# Reading a minibinder's interface with nickel superoxide dismutase

The surface our binder covers on nickel superoxide dismutase takes in the target's N-terminal helix, the alanine-rich loop that follows, and helical stretches farther along the chain. The binder is a 71-residue pair of helices joined by a loop.

Target sequence: MFRSALSAIFRALPAEAAQAHCDGPCGVYDPASARVAAEAVLSMTKKLKAIEAPAAGDATALAHYNNTFSRYVAIKEEEATKAKKELMILWTDYFKPDHLATFPDLHDTFWKAAKLCSACKVNIDQGKAEELMAAVEKIHGMFWQSKGRNDAWVTAS

Starting binder: NIKLIIIMIKIIKKLKTWYRLLMMIRENNYLARHHHGDRHYYIHRAQRLLREIRRLQQVILDLGDEADALV

In silico complex, binder last:
Amino acid sequence: MFRSALSAIFRALPAEAAQAHCDGPCGVYDPASARVAAEAVLSMTKKLKAIEAPAAGDATALAHYNNTFSRYVAIKEEEATKAKKELMILWTDYFKPDHLATFPDLHDTFWKAAKLCSACKVNIDQGKAEELMAAVEKIHGMFWQSKGRNDAWVTAS
Amino acid sequence: NIKLIIIMIKIIKKLKTWYRLLMMIRENNYLARHHHGDRHYYIHRAQRLLREIRRLQQVILDLGDEADALV
Repeated sequence: MFRSALSAIFRALPAEAAQAHCDGPCGVYDPASARVAAEAVLSMTKKLKAIEAPAAGDATALAHYNNTFSRYVAIKEEEATKAKKELMILWTDYFKPDHLATFPDLHDTFWKAAKLCSACKVNIDQGKAEELMAAVEKIHGMFWQSKGRNDAWVTAS
Repeated sequence: NIKLIIIMIKIIKKLKTWYRLLMMIRENNYLARHHHGDRHYYIHRAQRLLREIRRLQQVILDLGDEADALV
């Protein structure tokens, strides 16, 4: 009686650990999540480079400028972090060792993309943001080729 | 029966510990799924906790057998 009731509780609430090579959330993988985040990084980087500091002595304009600049930096950093997270899912959970035969530069491509996300987070560097977009485009191609498809690279901007 | 009461108190205390371990495993699985840069750390931690919870589940089941023997 007591043993069987306890066993039923353990079966009703199973303990499981995530697998390093298992599916991502709900078993669905799509590089578009990384693409959208990387696009936002590039967009915010361009806006940060284009925003003009106000004339000296205008305290109200300076406060507005500082607020806008800080908001754009916060979005850029958040989206760079998101892009890195989405890329790490594909790298560790979707791609398998057998893919190295088809994509011998798989790990180098992902490693460089992760470093570009970090560089875009801590800097205002349009060149790095453009390199990140190119890396994500390459990963998009590898992903869909691995599924036997050829989905087009489409950007929102 | 005082023996049965003692066993039931042990079971309740261990079920509280079991529930905390389950929640920690689920939190580490959630963090691993949601793309934190420390994915391998969270998977490794969840796997360690899984070994602990499996051992605890067996201890609780054995206490259940002891309680069944007194009823």

All structures and binding effects here are computed, and only experiments could confirm them. Each mutant carries two replacements in the binder and is compared with the baseline, the best design so far.

## 1. Positions 26 and 43

We change arginine 26 to glutamine and isoleucine 43 to leucine. Arg26, in helix 1, grazes target Leu13 and Pro14; Ile43, in helix 2, rests on target Ala18 and Ala20. Is this mutant predicted to bind worse than the baseline?

Result: No, they are comparable, so the baseline stays. Gln26 has no lasting contact, while Leu43 covers the same alanines, which apparently accept either hydrophobic shape.

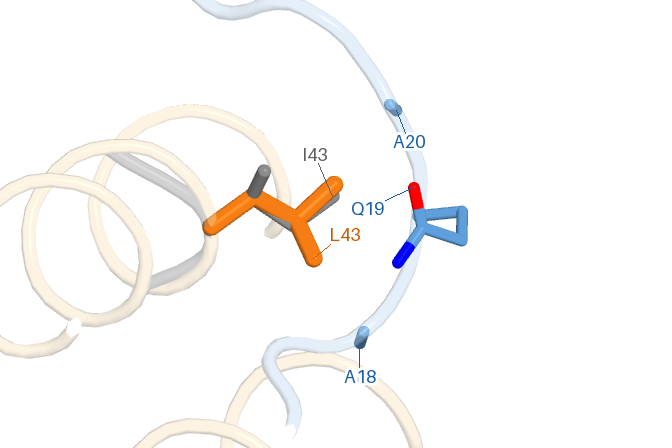
Isoleucine 43 to leucine beside target Ala18, Gln19 and Ala20, with the old side chain gray, the new one orange and target residues blue. Here and below, any dashes link polar atoms that lie close in one sampled model; the description keeps to bonds found in a majority of the models.

## 2. Positions 29 and 39

Take asparagine 29 to glycine and arginine 39 to lysine. Asn29 hydrogen-bonds to the backbone of target Glu16 and Ala18; Arg39 brushes target Gln19. Is predicted binding tighter, looser or the same?

Result: About the same, and neither replacement is kept. Both positions disengage, but binder Leu21 gains target Trp91 and His107, and Leu22 gains target Leu13, perhaps compensating.

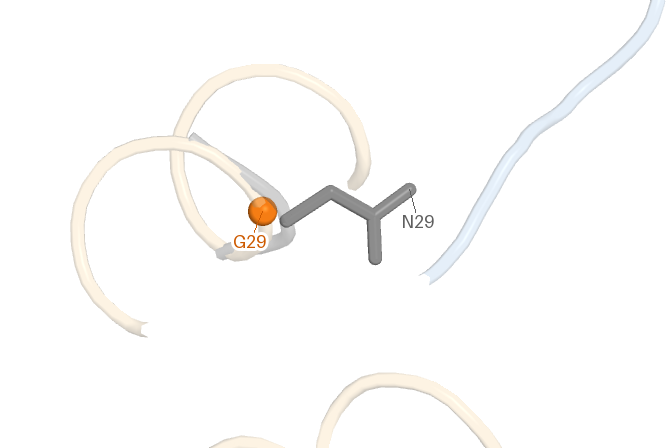
Asparagine 29 to glycine, with no target residue near enough to draw.

## 3. Positions 26 and 61

Pair arginine 26 to glutamine with leucine 61 to glycine. Arg26 skims target Leu13 and Pro14. Leu61, in helix 2, lies against target Arg3, Leu6, Ser7 and Phe10. Does the predicted association weaken or strengthen?

Result: It weakens, and we keep the baseline. No reliable binding arrangement emerges. Since Gln26 was tolerated earlier, suspicion falls on glycine, which removes a hydrophobic side chain and favors helices poorly.

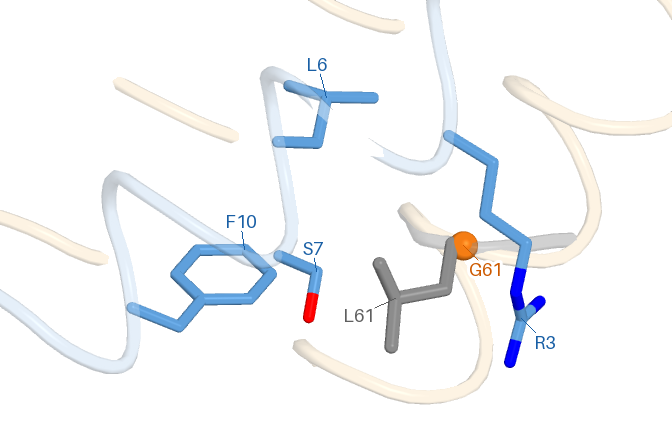
Leucine 61 to glycine beside target Arg3, Leu6, Ser7 and Phe10.

## 4. Positions 60 and 65

Consider isoleucine 60 to leucine and aspartate 65 to tyrosine. Ile60 contacts target Leu6 and Phe10; Asp65 forms a salt bridge with target Arg3. Should we expect worse binding?

Result: No, the predictions are comparable, and the baseline stands. The binder shifts, Leu60 retains only Phe10, and binder Ile11 and Leu15 each lose a contact. Tyr65 leans on Arg3, so packing may substitute for charge pairing.

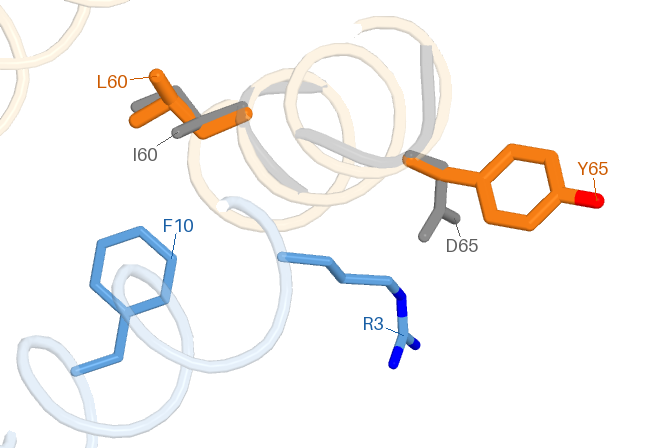
Isoleucine 60 to leucine and aspartate 65 to tyrosine, with target Arg3 and Phe10.

## 5. Positions 40 and 65

Try histidine 40 to tyrosine and aspartate 65 to glutamate. His40 has no regular target partner; Asp65 pairs with target Arg3. What is your prediction: tighter, looser or the same?

Result: Much the same in the model, so nothing carries forward. Tyr40 only grazes target Cys22. Glu65 preserves the salt bridge, suggesting that either acid can reach the flexible arginine.

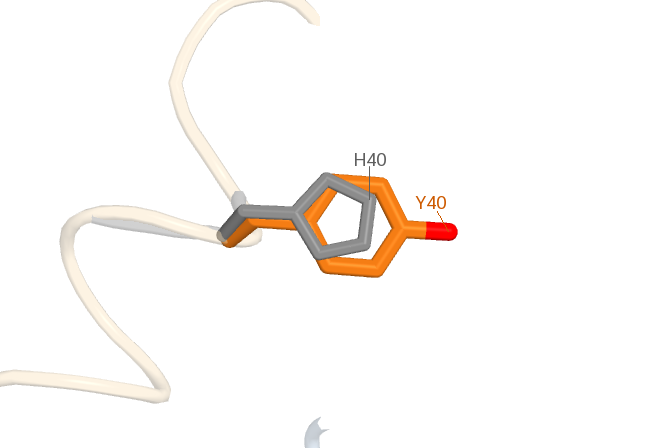
Histidine 40 to tyrosine, with no target residue within drawing range.

## 6. Positions 35 and 50

We change histidine 35 to serine and leucine 50 to isoleucine. His35, in the binder's loop, meets target Lys85; Leu50, in helix 2, touches target Ala15. Does the modelled association weaken or strengthen?

Result: It strengthens, and this becomes the baseline. Ser35 lets go, while Ile50 spans target Ala15, Glu16 and Ala17. Isoleucine's branching may fit this loop better, though neither replacement is tested alone.

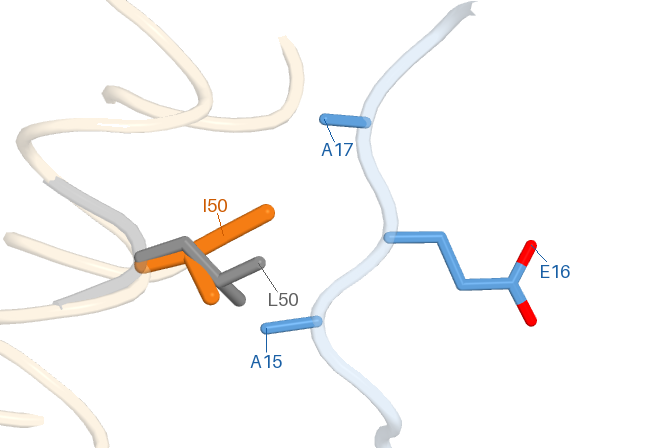
Leucine 50 to isoleucine beside target Ala15, Glu16 and Ala17.

## 7. Positions 18 and 24

In helix 1, take tryptophan 18 to aspartate and methionine 24 to glutamine. Trp18 covers target Ile9, Phe10 and Leu13; Met24 contacts target Trp91, His107 and Trp111. Is predicted binding worse than the baseline's?

Result: Yes, worse, so both are dropped. The binder moves, Asp18 scarcely reaches Phe10, and Gln24 disengages. Polar groups probably suit these greasy patches poorly.

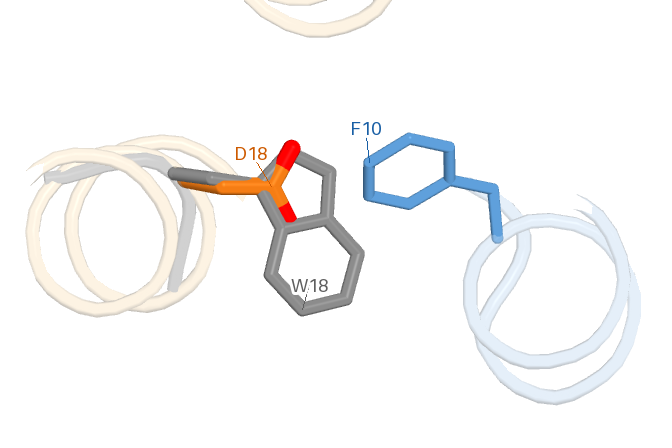
Tryptophan 18 to aspartate, with target Phe10.

## 8. Positions 8 and 29

Consider methionine 8 to phenylalanine and asparagine 29 to phenylalanine. Met8 touches target Phe2; Asn29 bonds to the target loop's backbone and contacts Ala17. Do you expect tighter, looser or unchanged binding?

Result: Looser in the prediction, and the baseline holds. Phe8 and binder Leu4 both lose Phe2, while Phe29 merely rests on target Glu16. The glycine mutant tolerated losing those hydrogen bonds, so ring bulk at either position is a likelier explanation.

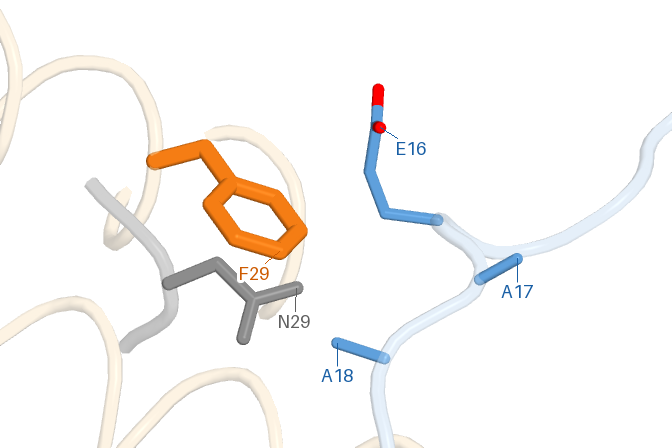
Asparagine 29 to phenylalanine beside target Glu16, Ala17 and Ala18.

## 9. Positions 18 and 46

Try tryptophan 18 to histidine and alanine 46 to glycine. Trp18 spans target Ile9, Phe10 and Leu13; Ala46 brushes target Ala17. Is the association predicted to weaken or strengthen?

Result: It weakens, and neither is retained. The binder repositions: His18 keeps only Phe10, Gly46 grazes target Ala18, and Leu22 loses target Ala15. Despite new loop contacts from binder Ile25 and Asn29, the smaller ring seems inadequate, and glycine may also loosen helix 2.

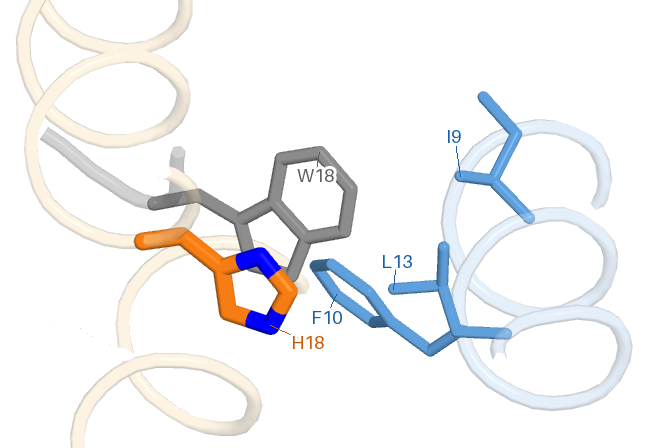
Tryptophan 18 to histidine beside target Ile9, Phe10 and Leu13.

## 10. Positions 22 and 45

We change leucine 22 to alanine and arginine 45 to alanine. Leu22 sits on target Ala15. Arg45, in helix 2, lies along target Met88, Ile89 and Thr92, hydrogen-bonds to Thr92 and Met88's backbone, and forms a salt bridge with Asp93. Is this mutant predicted to bind worse?

Result: Yes, far worse, leaving the baseline in place. The model cannot place the binder confidently. Alanine lacks arginine's reach and charge, although shortening Leu22 may contribute too.

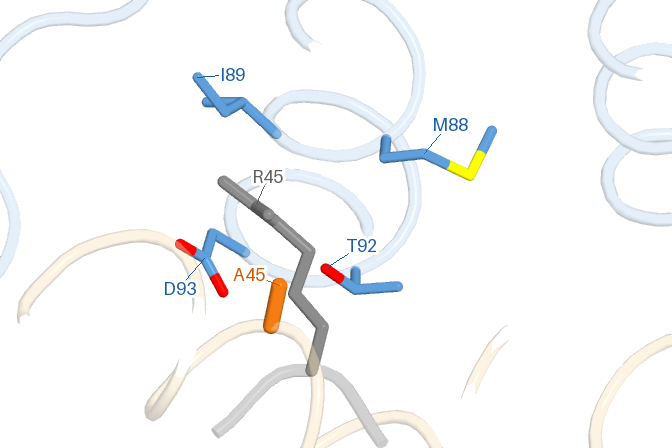
Arginine 45 to alanine, with target Met88, Ile89, Thr92 and Asp93.

## 11. Positions 45 and 67

Take arginine 45 to tyrosine and alanine 67 to proline. Arg45 holds its network around target Thr92 and Asp93; Ala67, late in helix 2, touches target Phe2. Is modelled binding tighter, looser or the same?

Result: Far looser, and both are discarded. The placement is again uncertain. Tyrosine cannot supply the salt bridge, and proline disrupts helices; either could be responsible.

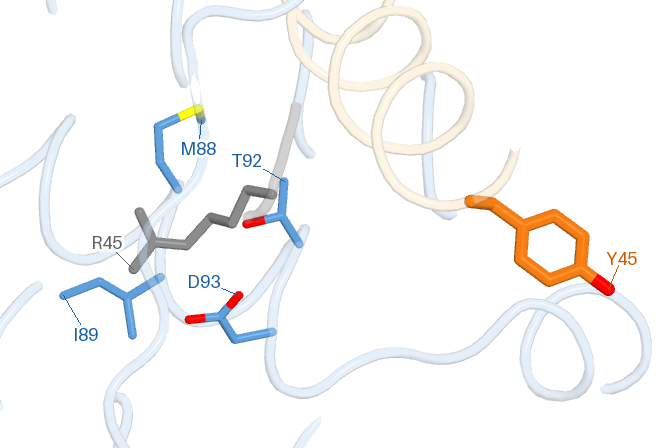
Arginine 45 to tyrosine, with target Met88, Ile89, Thr92 and Asp93.

## 12. Positions 28 and 41

Consider asparagine 28 to serine and tyrosine 41 to histidine. Asn28 skims target Met88; Tyr41, in helix 2, has no consistent target contact. Does the computed association weaken or strengthen?

Result: It weakens greatly, so the baseline remains. No dependable binding geometry appears, an outcome these sparse contacts do not explain.

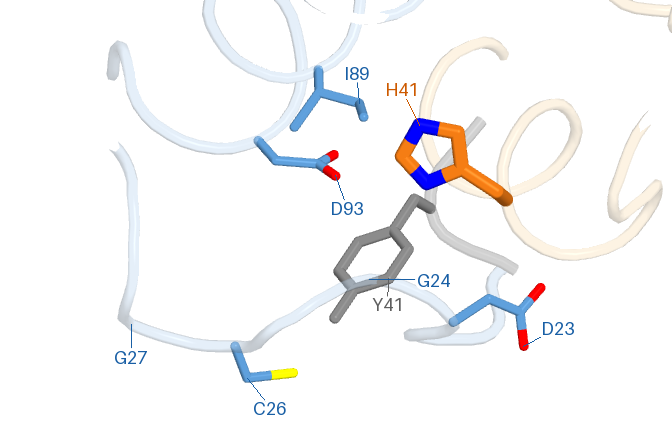
Tyrosine 41 to histidine, with target Asp23, Gly24, Cys26, Gly27, Ile89 and Asp93.

## 13. Positions 23 and 57

Try methionine 23 to arginine and glutamine 57 to lysine. Met23 grazes target Trp111; Gln57, in helix 2, meets target Phe10. Should we expect worse binding than the baseline's?

Result: Yes, it is predicted to be worse, and is set aside. Arg23 finds no partner. Lys57 still meets Phe10, but the binder shifts and Trp18 loses target Ile9. Added positive charge beside hydrophobic surfaces may be unfavorable.

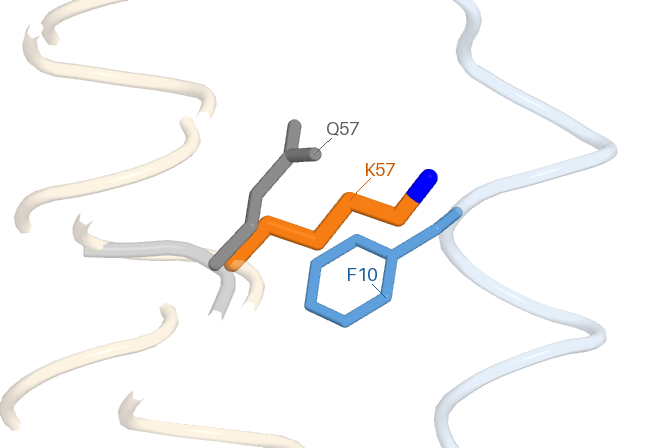
Glutamine 57 to lysine beside target Phe10.

## 14. Positions 44 and 62

In helix 2, we change histidine 44 to threonine and aspartate 62 to glutamine. His44 lightly touches target Asp93, and Asp62 target Arg3. Is predicted binding tighter, looser or the same?

Result: Tighter, and both join the baseline. Thr44 disengages and Gln62 still grazes Arg3. Elsewhere, binder Thr17 hydrogen-bonds to target Asp108 and Leu21 gains target Trp91, while Leu4 loses target Phe2. The benefit appears indirect.

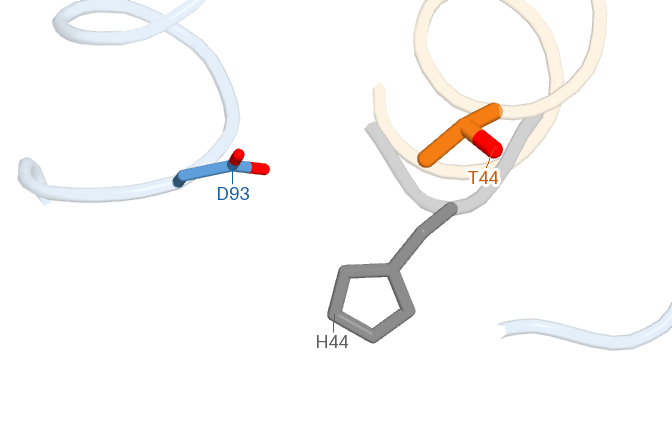
Histidine 44 to threonine, with target Asp93.

## 15. Positions 25 and 57

Take isoleucine 25 to valine and glutamine 57 to histidine. Ile25 brushes target Ala15 and Glu16; Gln57 rests on target Phe10. Does the modelled association weaken or strengthen?

Result: It strengthens, so both carry forward. Val25 grazes Glu16, and His57 offers Phe10 a mostly uncharged ring, plausibly a better match than glutamine or lysine. Binder Met24 gains target Trp111, Glu52 hydrogen-bonds to target His107, and Arg20 moves away from like-charged target Lys112, although Thr17 loses target Asp108. The credit cannot be divided between the replacements.

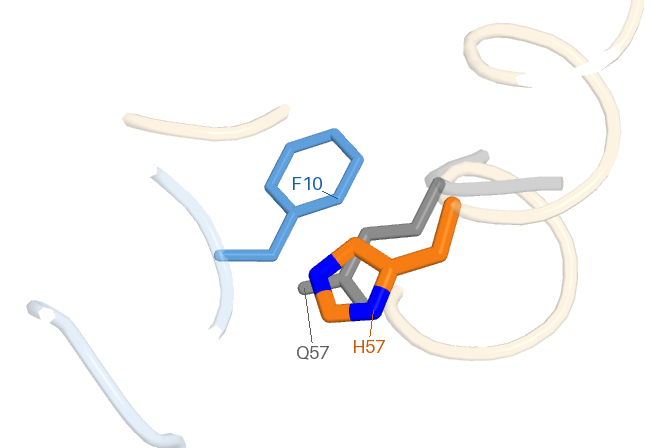
Glutamine 57 to histidine beside target Phe10.

## 16. Positions 47 and 53

Consider glutamine 47 to lysine and isoleucine 53 to phenylalanine, both in helix 2. Gln47 hydrogen-bonds to target Ala18's backbone; Ile53 contacts target Ala15. Is predicted binding worse than the baseline's?

Result: Yes, far worse, and neither is kept. The model settles on no trustworthy arrangement. Lysine may fail to reproduce the amide's bond, or phenylalanine may crowd the loop.

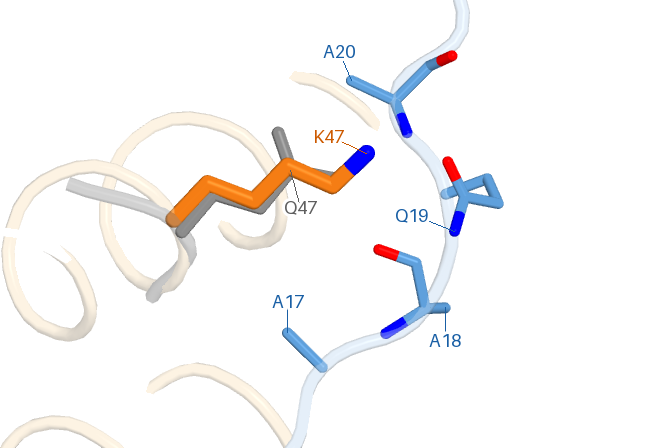
Glutamine 47 to lysine, with target Ala17, Ala18, Gln19 and Ala20.

## 17. Positions 17 and 49

Try threonine 17 to asparagine and leucine 49 to isoleucine. Thr17 touches target His107; Leu49 touches target Thr92. Do you expect tighter, looser or unchanged binding?

Result: Far looser in the model, so the baseline stays. Both positions disengage, binder Arg45 and Gln47 lose hydrogen bonds to target Thr92 and Ala18, and Arg55 leaves target Pro97. Small shape changes here seem to unsettle the wider interface.

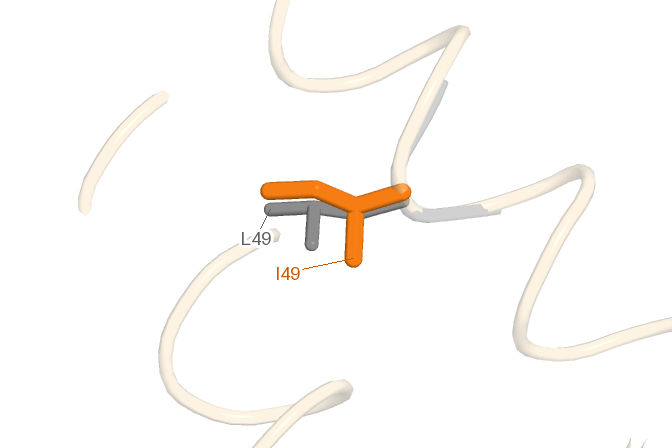
Leucine 49 to isoleucine, with no target residue close enough to show.

## 18. Positions 15 and 60

We change leucine 15 to histidine and isoleucine 60 to glutamine. From separate helices, both original residues press on target Leu6 and Phe10. Does the predicted association weaken or strengthen?

Result: It weakens greatly, and both are dropped. The binder has no convincing placement. Leucine was tolerated at 60, so the likely problem is polarity entering this hydrophobic cluster.

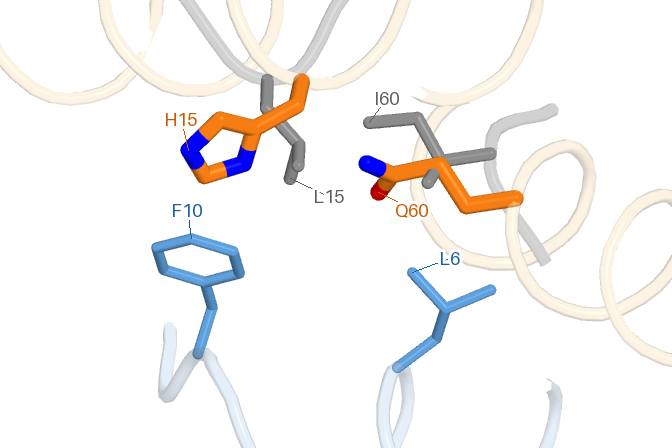
Leucine 15 to histidine and isoleucine 60 to glutamine, with target Leu6 and Phe10.

## What this target wants

The best design is mutant 15, carrying Val25, Ser35, Thr44, Ile50, His57 and Gln62. It is predicted to bind far better than the starting binder, with a confidently modelled interface.

Final binder: NIKLIIIMIKIIKKLKTWYRLLMMVRENNYLARHSHGDRHYYITRAQRLIREIRRLHQVILQLGDEADALV

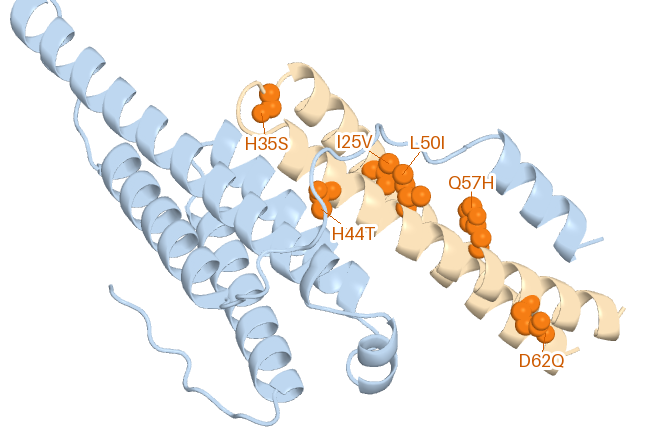
The final complex, with the target pale blue, the binder pale orange and side chains that differ from the start as orange spheres.

Because replacements come in pairs, individual preferences remain inferences. Against the target's N-terminal helix, the predictions favor hydrophobic binder residues: Leu15, a large ring at Trp18, isoleucine or leucine at 60, and Leu61, with His57 beside target Phe10. Along the target's loop, they favor aliphatic side chains at binder positions 22, 43, 50 and 53, plus Gln47's backbone hydrogen bond.

On the target's later helices, they favor binder Arg45 for its charge and hydrogen bonds, Leu49 against target Thr92, Thr17 against target His107, and Met24 against the tryptophans. Binder Asn28 and Tyr41 also seem worth preserving; in the final model, Tyr41 reaches target Lys85 and Ile89.

The predictions discourage polar replacements for the central hydrophobic residues, extra bulk against the target's loop, glycine or proline at helical contact positions in helix 2, and any loss of Arg45.